# Designing a minibinder for an archaeal DUF429 domain-containing protein

This site on an archaeal DUF429 domain-containing protein posed a mixed chemical problem: hydrophobic side chains lay among charged groups and loop backbone, which are costly to bury without polar partners. All structures and binding outcomes here were predictions, with no affinity measurements behind them.

Target sequence: MMDHQESEEIVVGVDPGVCRFNTEIRARARDEKIIITIKSDCPAVEDLGKCIKEIDPVSALAMPYSRNPIYLKAGKVLKHSTCPVPMAILKCIEVAAGLALKRDVIVKFRM

Starting minibinder: VSEEEVLEILYMSSKFAVLELNFSDKSIDKVVDEMVEEFVKLGYNARFIRRVARKIKRKLKGKSKSLRTIKRIVREAVEEVLEEEAQ

The predicted pose of the binder on its target:
Amino acid sequence: MMDHQESEEIVVGVDPGVCRFNTEIRARARDEKIIITIKSDCPAVEDLGKCIKEIDPVSALAMPYSRNPIYLKAGKVLKHSTCPVPMAILKCIEVAAGLALKRDVIVKFRM
Amino acid sequence: VSEEEVLEILYMSSKFAVLELNFSDKSIDKVVDEMVEEFVKLGYNARFIRRVARKIKRKLKGKSKSLRTIKRIVREAVEEVLEEEAQ
Repeated sequence: MMDHQESEEIVVGVDPGVCRFNTEIRARARDEKIIITIKSDCPAVEDLGKCIKEIDPVSALAMPYSRNPIYLKAGKVLKHSTCPVPMAILKCIEVAAGLALKRDVIVKFRM
Repeated sequence: VSEEEVLEILYMSSKFAVLELNFSDKSIDKVVDEMVEEFVKLGYNARFIRRVARKIKRKLKGKSKSLRTIKRIVREAVEEVLEEEAQ
């Protein structure tokens, strides 16, 4: 039973920019696993979400980067290499696992 | 050290240790030494980080590399250094 921050549901909203397909990622720690729910306007992201409903957080954050399971799964399903959703999933997982503070990741075009 | 800096050190150290100990062949001492080097480069308080690192090295010997164990040990190390500095 979790009675501290690790049992809190972490919610991440992803604004994809030009794509306009919004995604919401929810993650919660339960029984040393992370339970993940993804809702998206993007059909490919919805399909990705069906593949990652419950995951071990250490496995999910596996190194090296090029063999990370979330990125590998995303590579088989997603249509665009610039989709921010796989990174957002990993950020949500690491926060839910108690391995990172909630802090937005921001990519801005500079004037 | 501010509360924000302490929390950053706590979470970043936990993540660094969990990932490096589970996905590399490096010893505990090597992982913790690399952690200190990286955090000092990022501008975190060197004295605080080195004190935390010493405790982590000692507390992790012979222990599981599980998420739960590493998180607990890092938290204990940080809390002990904070208590020592308050004296």

Each variant was made from, and compared with, the best design so far, called the reference. Residues belong to the binder unless marked as the target's.

## Helix 1 and its neighbor, helix 4

Combining p.Leu7Ala in helix 1 with p.Leu67Met in helix 4 was predicted to be neutral, so the starting design remained the reference. Position 7 only grazed target Leu101 either way. Methionine kept leucine's contacts with target Pro57 and Leu99 and added target Val58 and Ala97, without evident benefit.

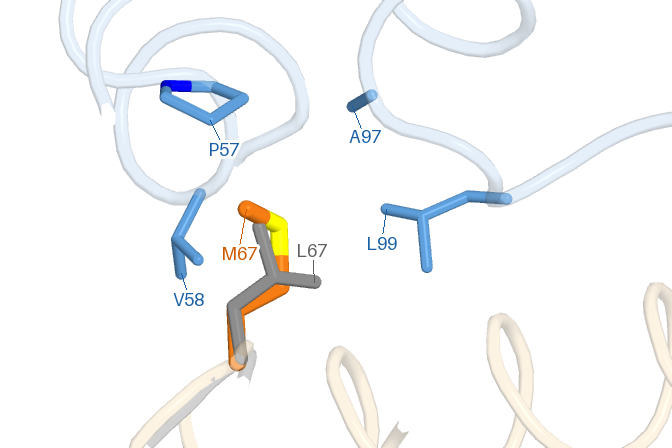
Change p.Leu67Met, old side chain gray and new orange, with target Pro57, Val58, Ala97 and Leu99 in blue. Here and below, any dashes link polar atoms that lie close in one sampled model; the description keeps to bonds found in a majority of the models.

Predicted binding was weaker with p.Glu4Gln, p.Phe23Tyr and p.Ile70Val. Neutral glutamine lost Glu4's salt bridge to target Arg103, a plausible cost. Further along helix 1, the ring at 23 traded target Met63 for target Ser59, while position 70 made no lasting contact before or after.

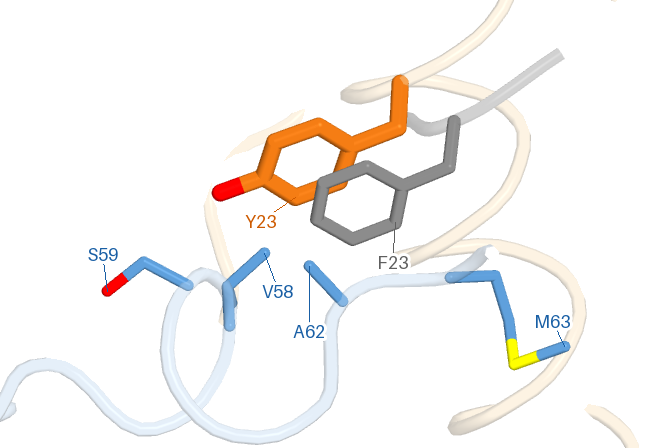
Change p.Phe23Tyr beside target Val58, Ser59, Ala62 and Met63.

The pair p.Leu19Gln and p.Phe23Ala was predicted to diminish binding. Glutamine replaced packing against target Leu61 with a hydrogen bond to its backbone, and alanine largely uncovered target Val58, Ala62 and Met63. The new bond apparently could not repay the lost hydrophobic contact.

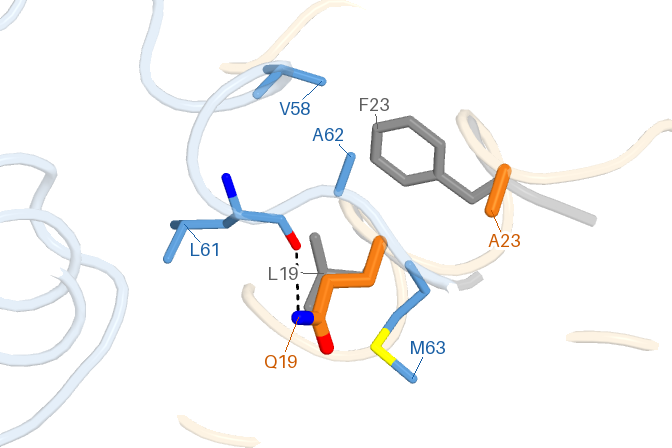
Changes p.Phe23Ala and p.Leu19Gln with target Val58, Leu61, Ala62 and Met63.

Together, p.Leu7Ile and p.Asn22Leu were computed to be strongly unfavorable. Ile7 settled against target Leu101, and position 22 stayed on target Val58. Val18 and Leu19 gained packing, while Phe23 lost target Met63 and Leu67 lost target Pro57. These mixed shifts did not explain so large a drop.

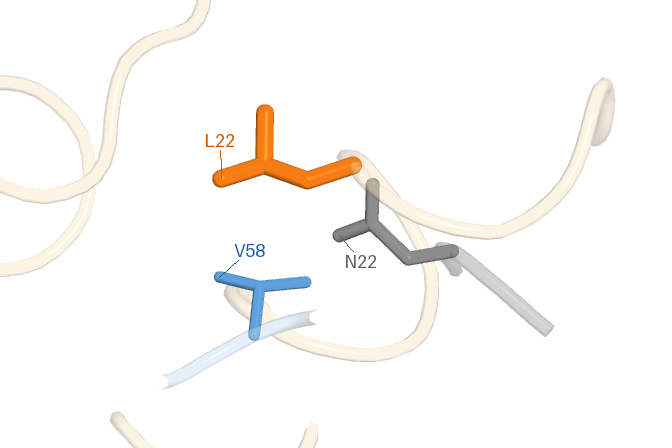
Change p.Asn22Leu next to target Val58.

## The charged rim and adjoining positions

With p.Glu8Lys, p.Asn22Glu and p.Arg68Met, predicted binding was far weaker. Salt bridges from Glu8 to target Arg103 and from Arg68 to target Glu32 disappeared, and Glu22 put a charge against hydrophobic target Val58. Any of these could have contributed.

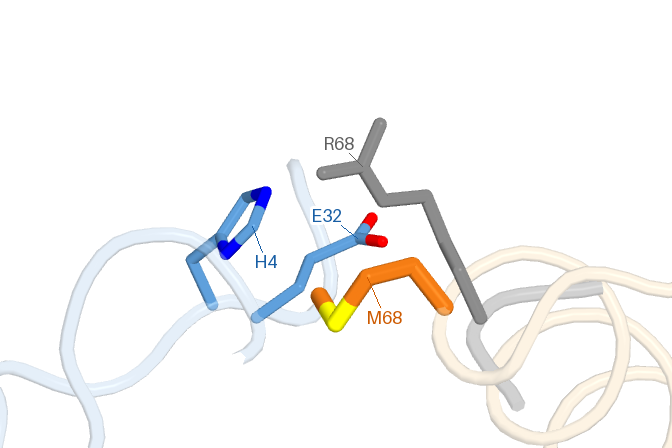
Change p.Arg68Met with target His4 and Glu32.

The variant carrying p.Glu4Ile, p.Glu8Tyr and p.Asn22Trp was predicted to be highly deleterious. It removed both acidic partners of target Arg103 and enlarged the residue that had faced target Val58. The complex could not be modelled reliably, leaving the new contacts unknown.

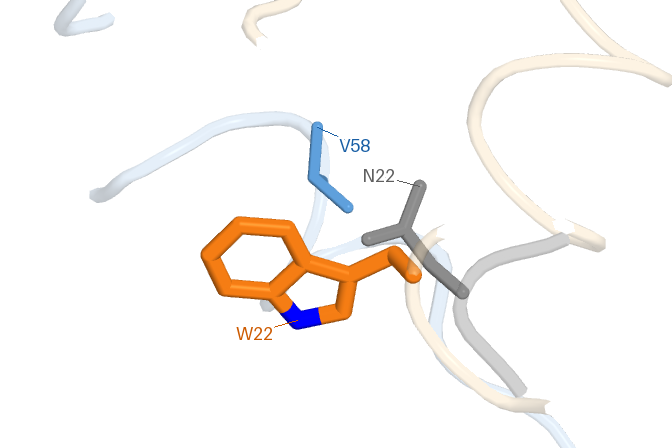
Change p.Asn22Trp with target Val58.

Introducing p.Glu4Asp, p.Leu67Tyr and p.Arg68Ala was computed to be unfavorable. Aspartate kept the charge but lost target Arg103, probably through shorter reach, and alanine gave up the bridge to target Glu32. Tyr67's broader packing and hydrogen bond to the backbone of target Ala97 did not rescue the combination.

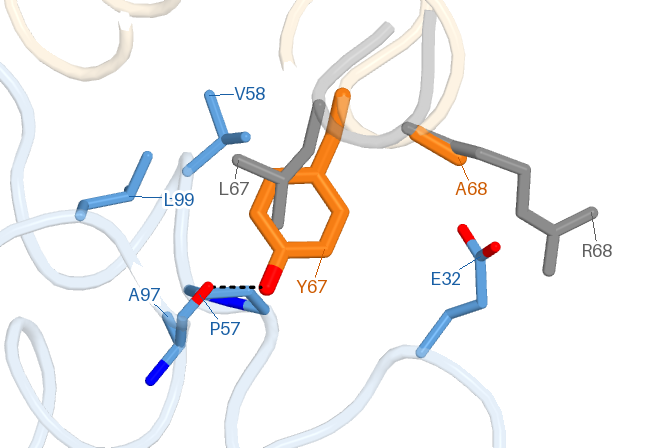
Changes p.Leu67Tyr and p.Arg68Ala among target Glu32, Pro57, Val58, Ala97 and Leu99.

## Around the target's Gly98 to Leu101 loop

The changes p.Val18Ile and p.Lys71Glu were predicted to diminish binding sharply. Val18 had touched target Val58, while Lys71 had lain against target Leu99 and hydrogen-bonded to the backbone of target Ala97. No trustworthy placement emerged, although glutamate's inability to donate that bond offered one possible reason for the drop.

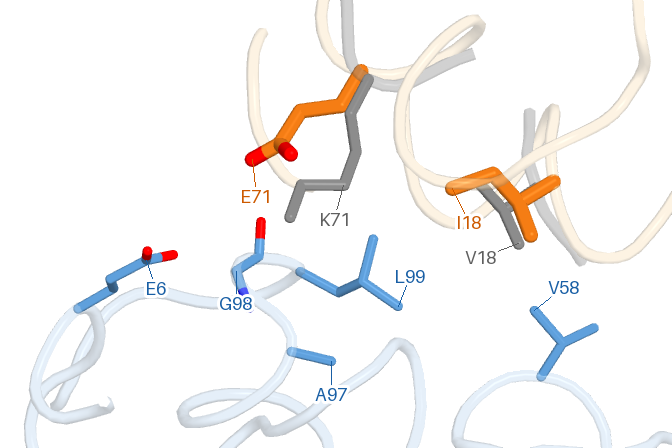
Changes p.Lys71Glu and p.Val18Ile with target Glu6, Val58, Ala97, Gly98 and Leu99.

Predicted binding was weaker after p.Glu4Ile, p.Tyr11His and p.Arg68His. Histidine preserved tyrosine's packing along target Gly98 to Leu101 and added a hydrogen bond to the backbone of target Gly98. The lost salt bridges to target Arg103 and Glu32 therefore seemed likelier causes.

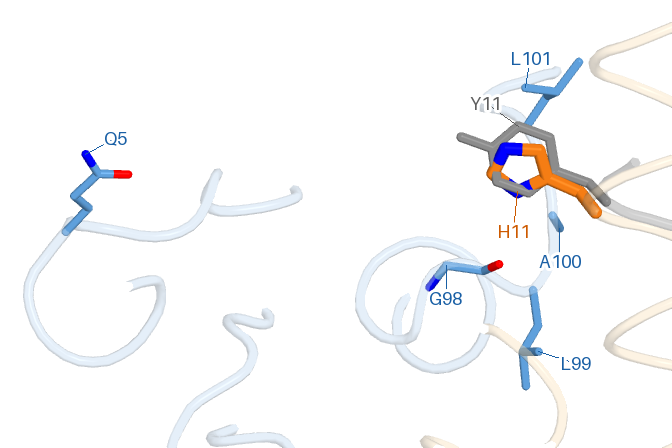
Change p.Tyr11His against target Gln5 and Gly98 to Leu101.

The helix 1 pair p.Ser13Ala and p.Ser14Arg was predicted to boost binding and became the reference. Ser14 had only brushed target Leu99, whereas arginine formed a salt bridge with target Asp3 and a hydrogen bond to the backbone of target Gly98. Its length and multiple donors plausibly suited spanning these two segments. Tyr11 also gained a hydrogen bond to target Asp3, and Leu10 reached target Met1. Position 13 stayed off the interface, though alanine may have steadied the helix.

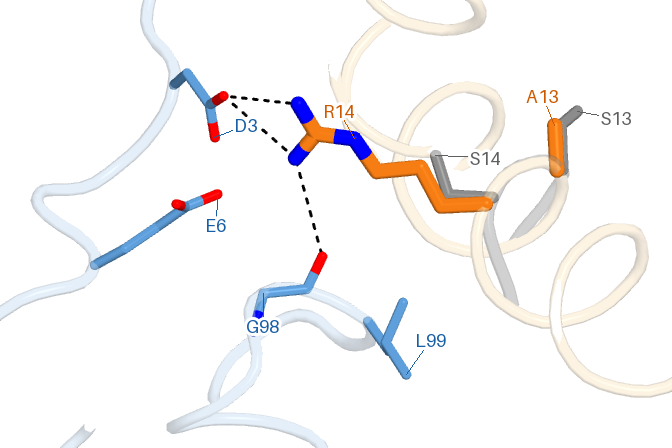
Changes p.Ser14Arg and p.Ser13Ala with target Asp3, Glu6, Gly98 and Leu99.

## Between the loop and the target's N-terminus

On this new reference, p.Leu7Gln, p.Val18Tyr and p.Lys71Gln were computed to be very unfavorable. Leu7 had now been resting on target Met1, a contact that glutamine exchanged for target Met2. Tyr18 spread onto target Pro57 and Leu99, while Leu67 lost target Pro57 and Val58, suggesting crowding. Gln71 kept the backbone bond to target Ala97, but Arg14 lost its bond to target Gly98.

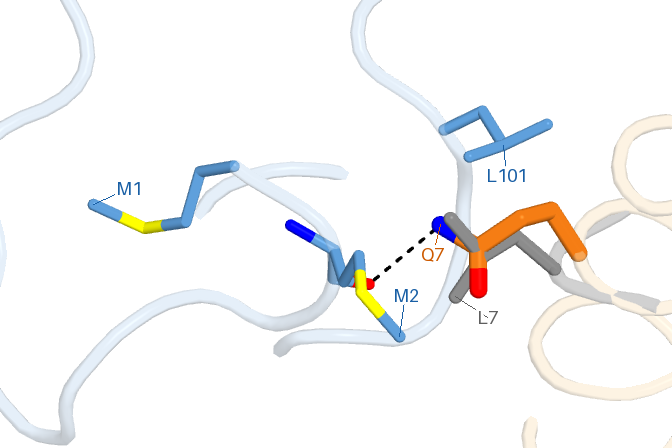
Change p.Leu7Gln near target Met1, Met2 and Leu101.

Predicted binding was much weaker with p.Glu3Phe, p.Glu4Arg and p.Lys71Leu. Position 3 remained out of steady contact. Arg4 put a positive charge near target Arg103, presumably turning attraction into repulsion, and leucine's side chain could not hydrogen-bond to target Ala97.

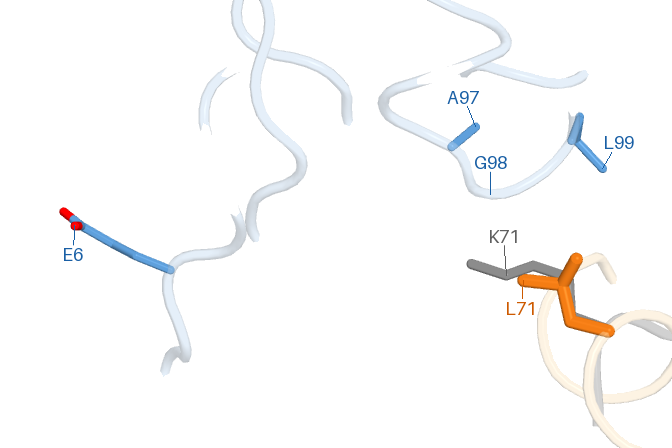
Change p.Lys71Leu beside target Glu6, Ala97, Gly98 and Leu99.

The set p.Val6Phe, p.Tyr11Met and p.Arg14Lys was predicted to be severely deleterious. Phe6 found no stable partner. Met11 retained most of the loop packing but lost tyrosine's hydrogen bonds to target Asp3 and the backbone of target His4. Lys14 reproduced neither of arginine's polar contacts, suggesting that charge alone was insufficient there.

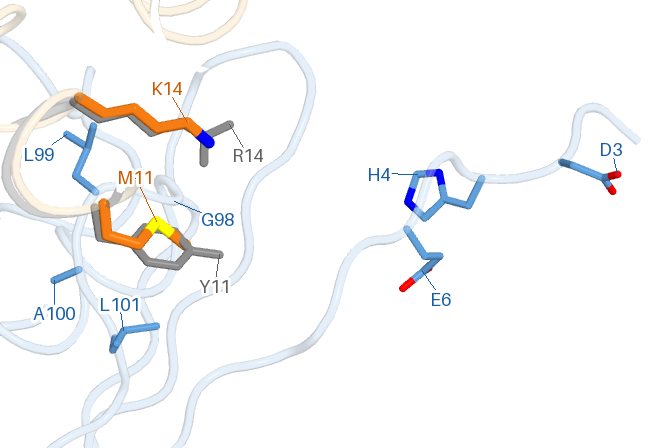
Changes p.Tyr11Met and p.Arg14Lys with target Asp3, His4, Glu6 and Gly98 to Leu101.

Pairing p.Leu7Ser with p.Tyr11Gln was predicted to diminish binding greatly. Serine gave up packing against target Met1 and Leu101, and glutamine, although polar, made neither of tyrosine's hydrogen bonds. Leu10 and Val78 also lost target Met1, as though the target's N-terminus had come loose.

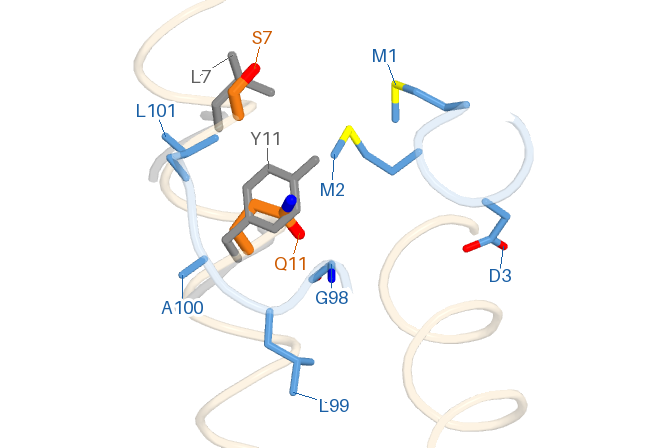
Changes p.Tyr11Gln and p.Leu7Ser with target Met1 to Asp3 and Gly98 to Leu101.

The combination of p.Leu7Ile, p.Glu8Val and p.Tyr11Thr was computed to be unfavorable. Ile7 lost target Met1, Val8 lost the bridge to target Arg103, and Thr11 kept some loop packing without the N-terminal hydrogen bonds. All three replacements were also beta-branched, which helices generally tolerate less well.

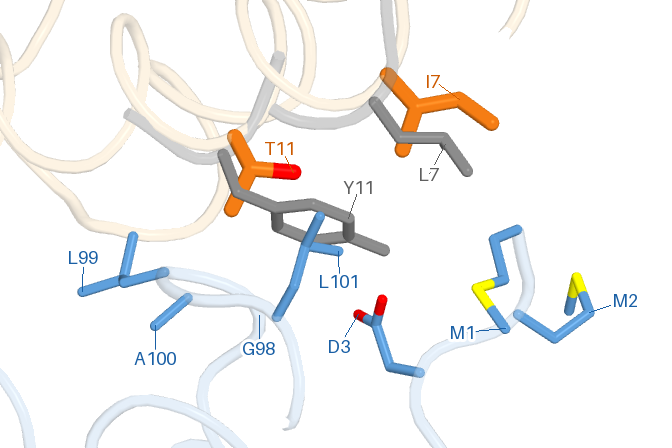
Changes p.Tyr11Thr and p.Leu7Ile with target Met1 to Asp3 and Gly98 to Leu101.

## Along the binding face of helix 1

The variant with p.Ala17Val, p.Asn22His and p.Phe23Tyr was predicted to be beneficial and was carried forward as the reference. Val17 had no steady target contact, and His22 lay against target Val58 as asparagine had. Tyr23 kept the ring's packing, regained target Met63 and hydrogen-bonded to the backbone of target Val58. That bond may have helped, but p.Phe23Tyr had also appeared, without it, in a variant with weaker predicted binding, so tyrosine could not take sole credit.

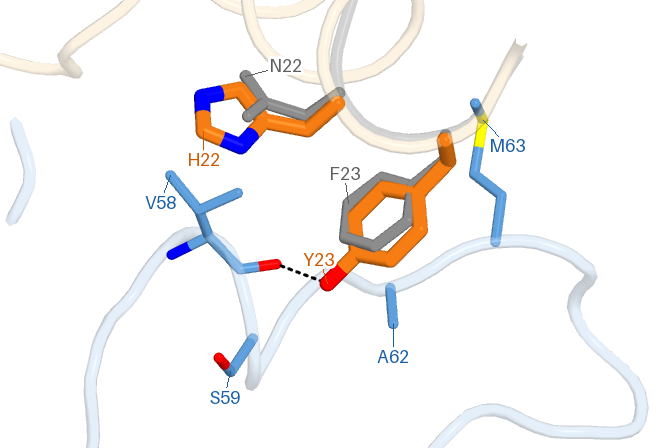
Changes p.Phe23Tyr and p.Asn22His beside target Val58, Ser59, Ala62 and Met63.

Adding p.Glu4Phe and p.Tyr11Arg made predicted binding weaker. Arg11 kept the loop packing, formed a salt bridge with target Asp3 and hydrogen-bonded to target Gln5 and Ala100. However, Phe4 swapped the bridge to target Arg103 for contact with target Leu101, and Arg14 lost its bond to target Gly98. Those losses may have outweighed the gains.

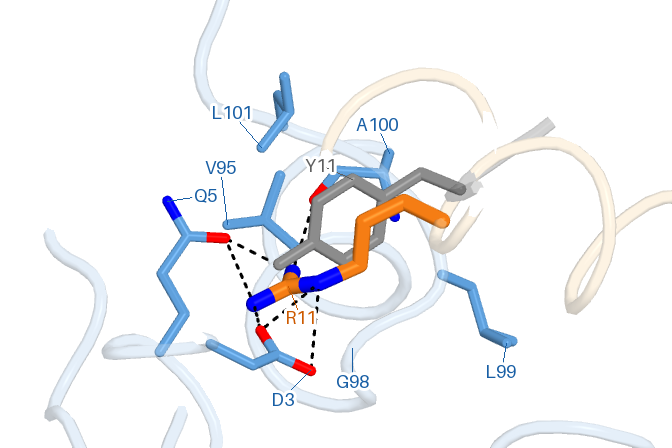
Change p.Tyr11Arg among target Asp3, Gln5, Val95 and Gly98 to Leu101.

The changes p.Val18Tyr and p.Val78Ile were predicted to be deleterious. Ile78, in helix 4, kept valine's contact with target Met1. Tyr18 extended from target Leu99 onto target Pro57 and Val58, but Leu19 lost target Met63 and Arg14 lost its bond to target Gly98. Both Tyr18 variants lost that bond, hinting that the larger ring shifted its neighbors.

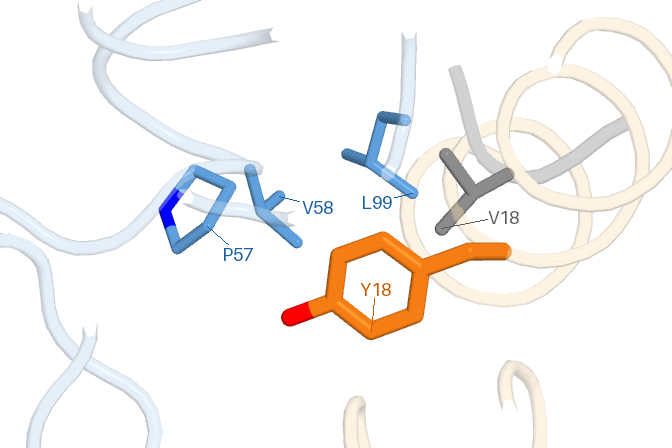
Change p.Val18Tyr against target Pro57, Val58 and Leu99.

## The whole interface

The best design carried p.Ser13Ala, p.Ser14Arg, p.Ala17Val, p.Asn22His and p.Phe23Tyr. Its predicted binding was far stronger than the starting design's, and its interface was modelled with confidence.

Final sequence: VSEEEVLEILYMARKFVVLELHYSDKSIDKVVDEMVEEFVKLGYNARFIRRVARKIKRKLKGKSKSLRTIKRIVREAVEEVLEEEAQ

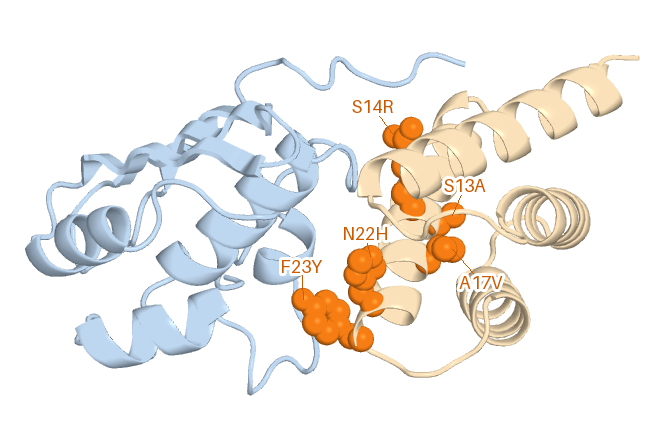
The final complex, target pale blue and binder pale orange, with side chains that differ from the start as orange spheres.

Since the changes came in groups, preferences at single positions remained inferences. The predictions favored Tyr11 and Arg14 linking the target's Gly98 to Leu101 loop with its N-terminus, supported by leucines at 7 and 10. Around target Val58, Leu61 and Leu99, they favored a compact Val18, hydrophobic residues at 19 and 67, and an aromatic ring at 23, best as tyrosine alongside His22 and Val17.

At the rim, they favored glutamates at 4 and 8 for target Arg103, lysine at 71 for the backbone of target Ala97, and keeping Arg68, although its salt bridge was absent from the final model. They disfavored removing or reversing these charges, replacing Tyr11, enlarging position 18, and gaining packing at the expense of existing polar contacts.